Replacements in a minibinder against a Roseibium DUF1311 protein

The target was a DUF1311 domain-containing protein from Roseibium sp.

Target sequence: MMGLVLPLLATAQENDPPKEIDCGYPLNNAERTFCADKALAEAEAAMDEAYRNLQEKLFAMDAELPDHLKGSPEALAKAQLAWRNYRDLDCKAYGFPFQGGTRGNALFRSCMIILTRQRADDLSATIEDYGN

Starting binder sequence: MDPEEQADMNMLRRHYPIQHLERIRARLEFKRGMLRKEGSPEGLAKAAEISRKLERIAVAIKELKALNENTPEAEVEAIIEEYEALAKEVQ

In silico complex, binder last:
Amino acid sequence: MMGLVLPLLATAQENDPPKEIDCGYPLNNAERTFCADKALAEAEAAMDEAYRNLQEKLFAMDAELPDHLKGSPEALAKAQLAWRNYRDLDCKAYGFPFQGGTRGNALFRSCMIILTRQRADDLSATIEDYGN
Amino acid sequence: MDPEEQADMNMLRRHYPIQHLERIRARLEFKRGMLRKEGSPEGLAKAAEISRKLERIAVAIKELKALNENTPEAEVEAIIEEYEALAKEVQ
Repeated sequence: MMGLVLPLLATAQENDPPKEIDCGYPLNNAERTFCADKALAEAEAAMDEAYRNLQEKLFAMDAELPDHLKGSPEALAKAQLAWRNYRDLDCKAYGFPFQGGTRGNALFRSCMIILTRQRADDLSATIEDYGN
Repeated sequence: MDPEEQADMNMLRRHYPIQHLERIRARLEFKRGMLRKEGSPEGLAKAAEISRKLERIAVAIKELKALNENTPEAEVEAIIEEYEALAKEVQ
């Protein structure tokens, strides 16, 4: 007498799939912000990869040097830290007259993306300077 | 994007790419000078290649300096794409 299986109706919210954001054609400020954050994350990943590759090169070059001539990986680490601080401050300064609105936030994010992409390219070019 | 935001973005897209190309130019000019001072046939050939890269950089800087609030977005995007490709190429 206990063999009846009743369907369990869960309370369901609407089951529409999450709307995909087309970053070629963002529809509003929320989509523009999402796309800018994604682009910055991609630029950061590219920069971090270029930094790791350059560090790997510098460690290999240091291994061939006498101890008193070593230190380029540490110098690059300090330069990268200083560069991140410069980027953050420069982009903040650039957007500062427009703070508190969507324009200021957009300028800050675009500045961050542009400078981060440039740093990735500069780090990659430095590898080439060391005789690939 | 409204026209004022577009103008602000175009100025940003002009200003920082020009600074980036100026850094690349300075690096290449220094490297070319070192190669010319050395004077080997291989070094002089590389210095000539660098001179061609510097000419392309000068053109790109001129195009970026010409960007303004009246430049169509499609033209701005094409110029930025060309700049990005150039920057990666000229190592």

All structures and changes in binding described here were predicted by computation, and none was observed in an experiment.

1. Replacing Gln91 with Arg, in the loop at the binder's C-terminus, left predicted binding about the same. The glutamine had only grazed the target's Ala125 and Glu128, whereas the arginine lay against Asp121 and Ala125 and formed salt bridges with Asp121 and Glu128. Elsewhere, the binder's Asp8 and Met9 gained contacts, while its Met11 lost the target's Tyr94. Exposed salt bridges compete with water, which may explain the lack of benefit. The starting design was kept.

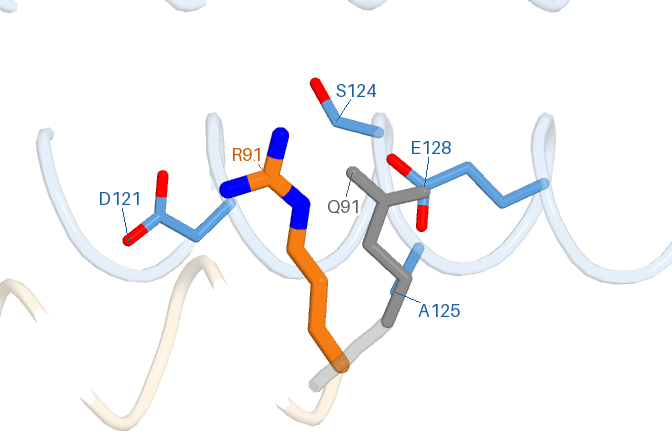
Gln91 to Arg, with the old side chain in gray, the new one in orange and the target's Asp121, Ser124, Ala125 and Glu128 in blue. Here and below, any dashes link polar atoms that lie close in one sampled model; the discussion ignores those that don't recur across predictions.

2. Glu5 to Trp and His15 to Met, both in the binder's first helix, together gave weaker predicted binding. Glu5 had made no lasting contact with the target, and His15 had only brushed its Tyr94. The variant could not be placed reliably on the target, so the contacts could not explain the loss or assign it to either replacement.

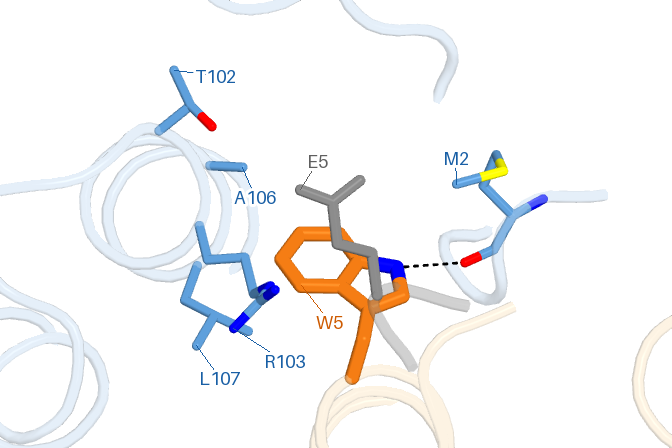
Glu5 to Trp, with the target's Met2, Thr102, Arg103, Ala106 and Leu107.

3. With Met9 changed to Gln in the first helix, computed binding went down. The methionine had no consistent partner on the target, so the polar replacement removed no obvious interaction. The modelled complex was too uncertain to show a cause, and the variant was set aside.

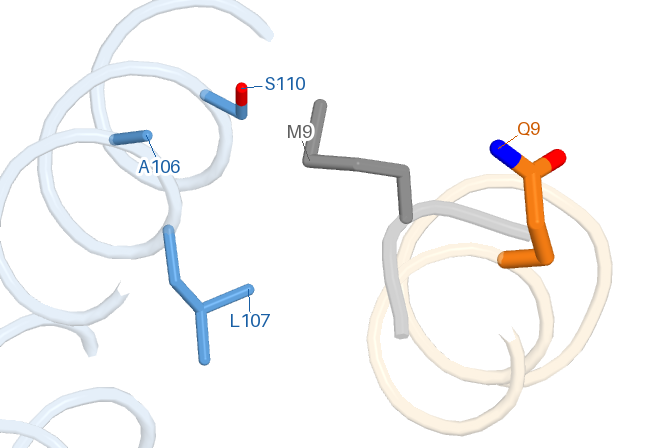
Met9 to Gln, shown with Ala106, Leu107 and Ser110 of the target.

4. Arg27 to Gln, farther along the same helix, was expected to reduce affinity. The arginine had hydrogen-bonded to the target's Thr126 and rested against Asp129 in a salt bridge. No dependable binding position emerged for the variant, but a shorter, neutral glutamine could not have kept that charge pairing. The starting design remained the best design so far.

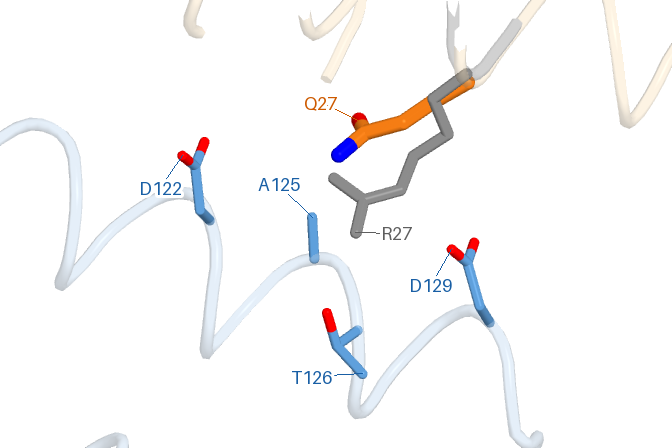
Arg27 to Gln, with the target's Asp122, Ala125, Thr126 and Asp129.

5. Ala87 to Asn, in the binder's third helix, was predicted to bind more tightly. The alanine had scarcely reached the target's Asp121, while the asparagine sat against it and made a hydrogen bond. An amide can donate to a carboxylate, which plausibly outweighed the contacts lost between binder Leu12 and target Ser110 and between binder His20 and target Asp121. This variant became the best design so far.

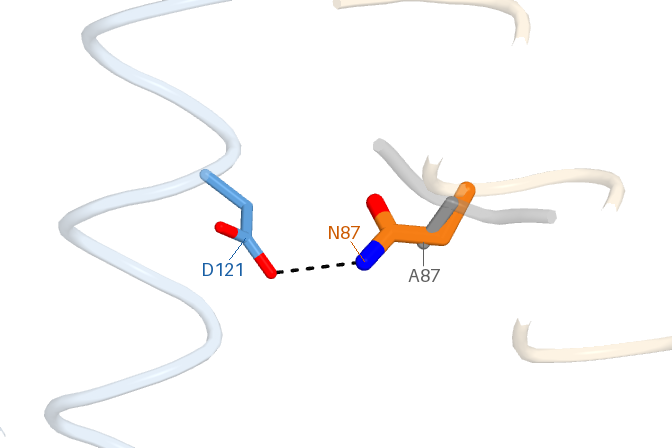
Ala87 to Asn, beside the target's Asp121.

6. Glu4 to Leu in the first helix, combined with Tyr83 to Trp in the third, came out far behind in the prediction. Glu4 had lain against the target's Phe98 and Arg103, and Tyr83 had been in marginal contact with its Gln118. The variant's placement was uncertain. Removing an acid beside Arg103 or fitting a larger ring near Gln118 could each have been costly, but the effects could not be separated.

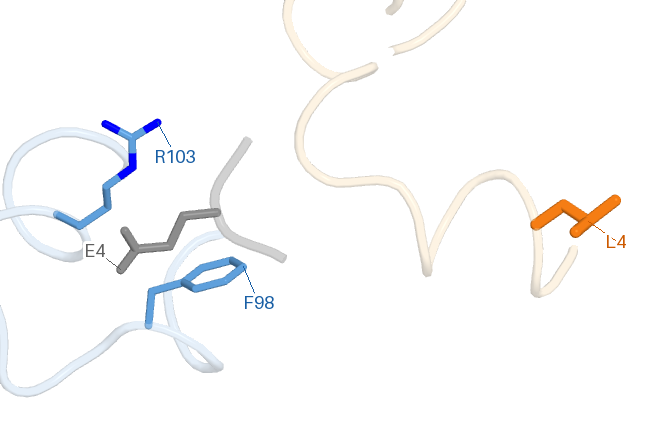
Glu4 to Leu, with the target's Phe98 and Arg103 and the variant superimposed on the earlier design's pose.

7. Predicted binding was much weaker when Arg23, in the first helix, became Gln. The arginine had supplied a hydrogen bond to the target's Gln118 and a salt bridge to Asp122. The variant had no trustworthy bound structure, but the likely cost was the loss of a long, positive side chain facing an acidic surface. Arg23 was retained.

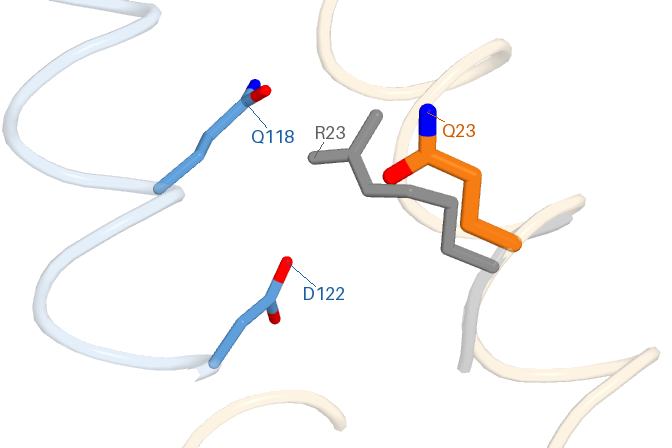
Arg23 to Gln, with Gln118 and Asp122 of the target.

8. Met9 to Gln together with Pro17 to Leu, both in the first helix, made computed binding go up sharply. The binder shifted on the target, and Gln9 formed a hydrogen bond to the target's Ser110, where methionine had held no steady contact. Leu17, like the proline, only skimmed the target's Gln118. The binder's Leu12 gained packing against Tyr94 and Leu107, and its Met11 against Phe98, while its Glu4 left Phe98 and its Asn87 left Asp121.

Proline lacks the backbone NH needed for regular helical hydrogen bonding, so its removal may have let the helix seat differently. However, Leu17 was never tried alone, and Gln9 alone had fared worse in the starting design, so neither could take sole credit. Both were carried forward, with Asn87, in the best design so far.

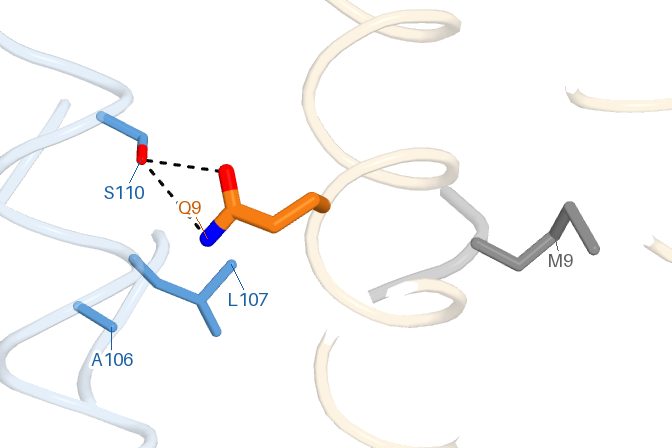
Met9 to Gln, with the target's Ala106, Leu107 and Ser110 and the old binder superimposed on the new pose.

9. Gln91 to Arg, tried on this new background, made no appreciable difference to predicted binding. The glutamine already rested on the target's Asp121, and the arginine kept that contact and added a salt bridge. As in the first variant, charge pairing from the binder's probably flexible end seemed to be worth little. Gln91 stayed.

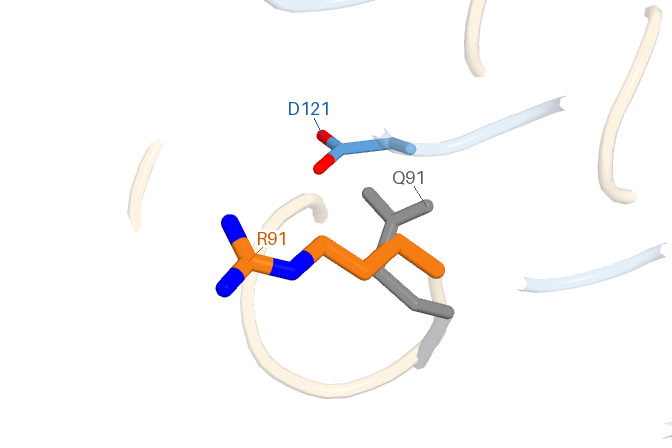
Gln91 to Arg, next to the target's Asp121.

10. His20 to Tyr, in the first helix, was predicted to bind much more weakly. The histidine had packed against the target's Gln118 and hydrogen-bonded to Asp122. The tyrosine kept both interactions, adding packing against Asp122 and a hydrogen bond to the Gln118 backbone. However, the binder's Arg23, one turn away, lost its hydrogen bond to Gln118. The larger ring may have disturbed this polar network, though the contacts did not fully account for so large a drop. His20 was kept.

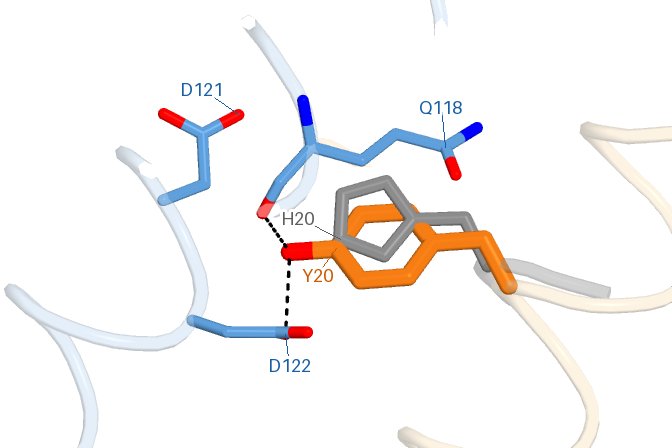
His20 to Tyr, with the target's Gln118, Asp121 and Asp122.

11. Tyr16 to Val with Arg23 to Glu, both in the first helix, was expected to reduce affinity greatly. Tyr16 had hydrogen-bonded to the target's Asp90, packed against Tyr94, Cys111 and Leu115, and made a backbone hydrogen bond with Gln118. The small valine retained only packing, against Ile114 and Leu115. Glu23 gave up the arginine's bonds to Gln118 and Asp122 and put a negative charge close to that aspartate.

The binder's Arg27 and His20 gained contacts with Asp122, while its Met11 lost Tyr94 and Phe98. Both the lost tyrosine interactions and the charge repulsion were plausible causes, and neither replacement was kept.

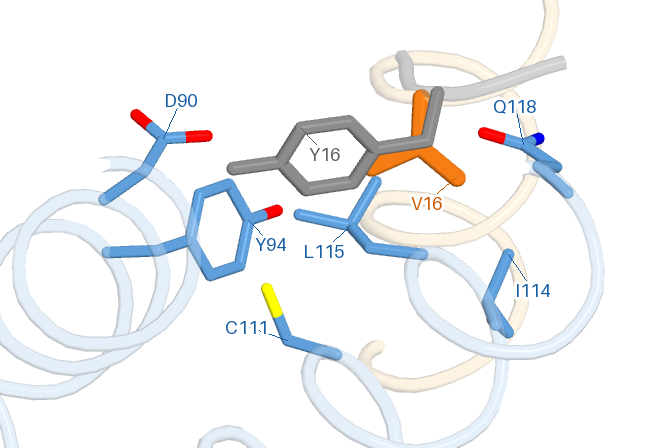
Tyr16 to Val, with the target's Asp90, Tyr94, Cys111, Ile114, Leu115 and Gln118.

12. Shortening Gln19 to Asn in the first helix gave weaker predicted binding. The glutamine had just reached the target's Tyr86, and the asparagine made no persistent contact. So slight an interaction hardly explained the result, although asparagine's poorer fit to helical structure may have contributed. Gln19 remained.

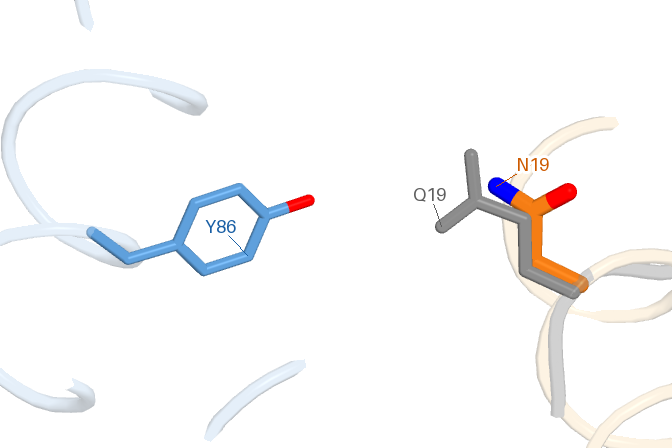
Gln19 to Asn, with Tyr86 of the target.

13. Met11 to Ala, also in the first helix, came out ahead in the prediction. The methionine had packed against the target's Tyr94 and Phe98, whereas the alanine only grazed Tyr94, so the gain did not come from any evident new contact. Alanine favors helices and has no flexible side chain to immobilize, which may have mattered more than the lost packing. This variant became the best design so far.

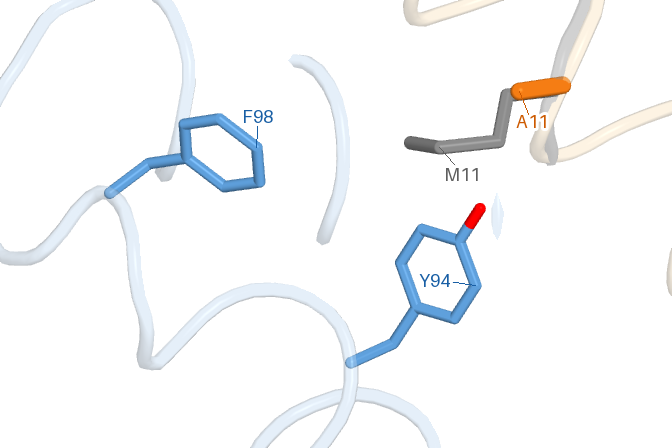
Met11 to Ala, with the target's Tyr94 and Phe98.

14. Computed binding went down with Asp8 to Thr, early in the first helix. The aspartate had formed a salt bridge with the target's Arg103 and lain against Leu107. Threonine kept the Leu107 contact and reached Phe98 but could not pair charges with Arg103, which instead gained a salt bridge with the binder's Asp2. That substitute was apparently insufficient, and threonine's branching may also have suited the helix poorly. Asp8 was kept.

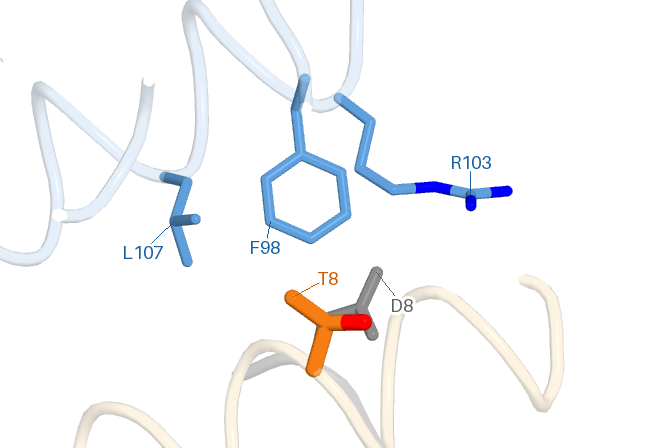
Asp8 to Thr, with the target's Phe98, Arg103 and Leu107.

15. Leu12 to Gln, in the first helix, was predicted to bind more weakly. The leucine had nestled among the target's Tyr94, Leu107, Ser110, Cys111 and Ile114. Glutamine preserved a backbone hydrogen bond with Tyr94 and added hydrogen bonds to Ser110 and the backbone of Leu107 and Cys111. It no longer packed against Ser110 or Ile114, though the binder's Tyr16 picked up the latter. The new bonds probably did not repay the cost of burying an amide in a largely nonpolar site. Leu12 stayed.

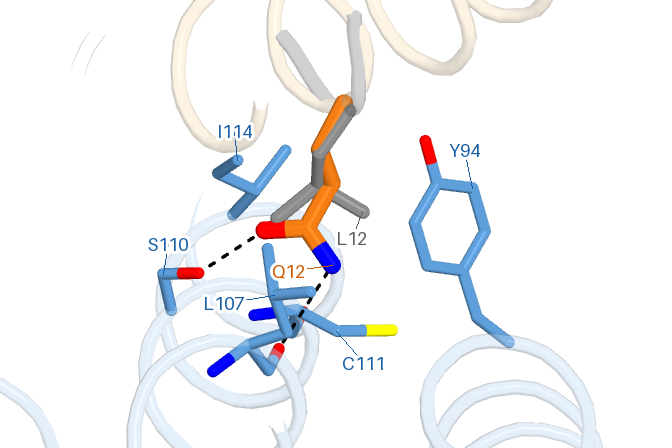
Leu12 to Gln, among the target's Tyr94, Leu107, Ser110, Cys111 and Ile114.

16. Tyr16 to Lys and Lys31 to Ala, both in the first helix, came out well behind in the prediction. Lys16 exchanged the tyrosine's hydrogen bond to the target's Asp90 for a salt bridge. It kept the Leu115 packing and the backbone bond with Gln118 and touched Ile114, but lost packing against Asp90 and Cys111. Ala31 gave up the lysine's salt bridge to the target's Asp129. Either the missing ring or the missing charge pair could have been responsible, and both original residues were retained.

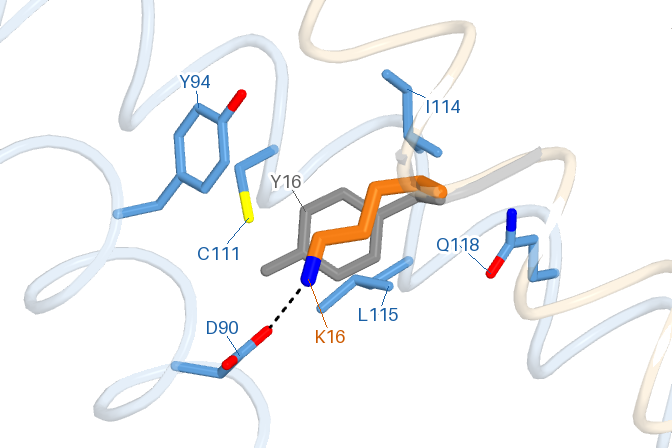
Tyr16 to Lys, with Asp90, Tyr94, Cys111, Ile114, Leu115 and Gln118 of the target.

17. Predicted binding was far weaker with Leu12 to Phe and Tyr16 to Ile, a turn apart in the first helix. The original residues had together covered the target's surface around Tyr94, Cys111, Ile114 and Leu115, and no reliable complex was obtained for the variant. Phenylalanine may have been too bulky for the leucine's site, and isoleucine had no hydroxyl to offer Asp90, but neither explanation was tested alone.

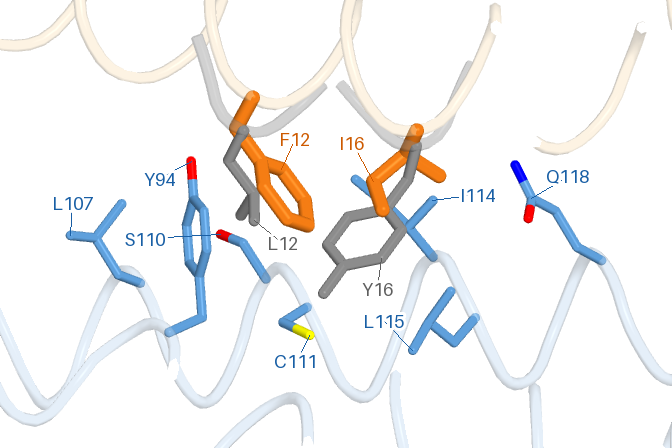
Leu12 to Phe and Tyr16 to Ile, with the target's Tyr94, Leu107, Ser110, Cys111, Ile114, Leu115 and Gln118.

The best design overall was variant 13, which carried Met9 to Gln, Met11 to Ala, Pro17 to Leu and Ala87 to Asn. It was predicted to bind much more tightly than the starting design, and its interface was modelled with confidence.

Final binder sequence: MDPEEQADQNALRRHYLIQHLERIRARLEFKRGMLRKEGSPEGLAKAAEISRKLERIAVAIKELKALNENTPEAEVEAIIEEYEALNKEVQ

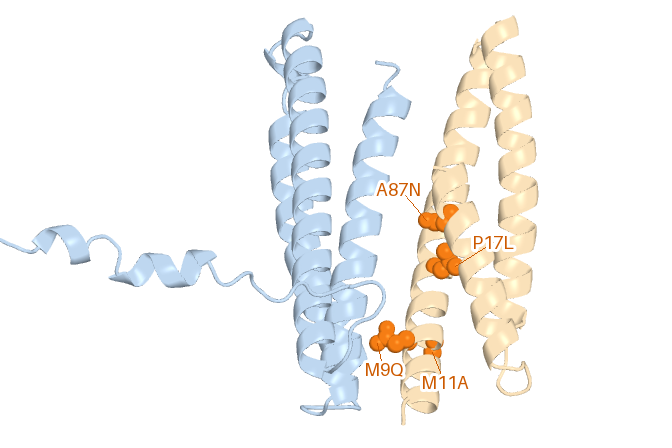
The whole final complex, with the target in pale blue, the binder in pale orange and the side chains that differ from the start as orange spheres.

The predictions favored a binder whose first helix carried the interface, with a nonpolar center and complementary charges at either end. At the center, they favored leucine at binder position 12, against the target's Tyr94, Leu107, Cys111 and Ile114, and tyrosine at 16, packing on Cys111 and Leu115 while bonding to Asp90. Every variant that replaced Tyr16 fared much worse, though each also carried another replacement. At one end, the target's Arg103 was paired with the acidic Glu4 and Asp8. At the other, His20 and Arg23 met the target's Gln118 and Asp122, while Arg27 and Lys31 met Asp129. Single replacements supported the charges at 8, 23 and 27 most directly.

The predictions also favored a small residue at binder position 11, and Gln9 with Leu17 as a pair. Asn87 helped when introduced, although its bond to the target's Asp121 did not survive the later shift. They disfavored neutralizing the flanking charges, burying an amide at 12, enlarging His20 to tyrosine or shortening Gln19 to asparagine. Added hydrogen bonds and salt bridges were not enough in themselves to improve predicted binding.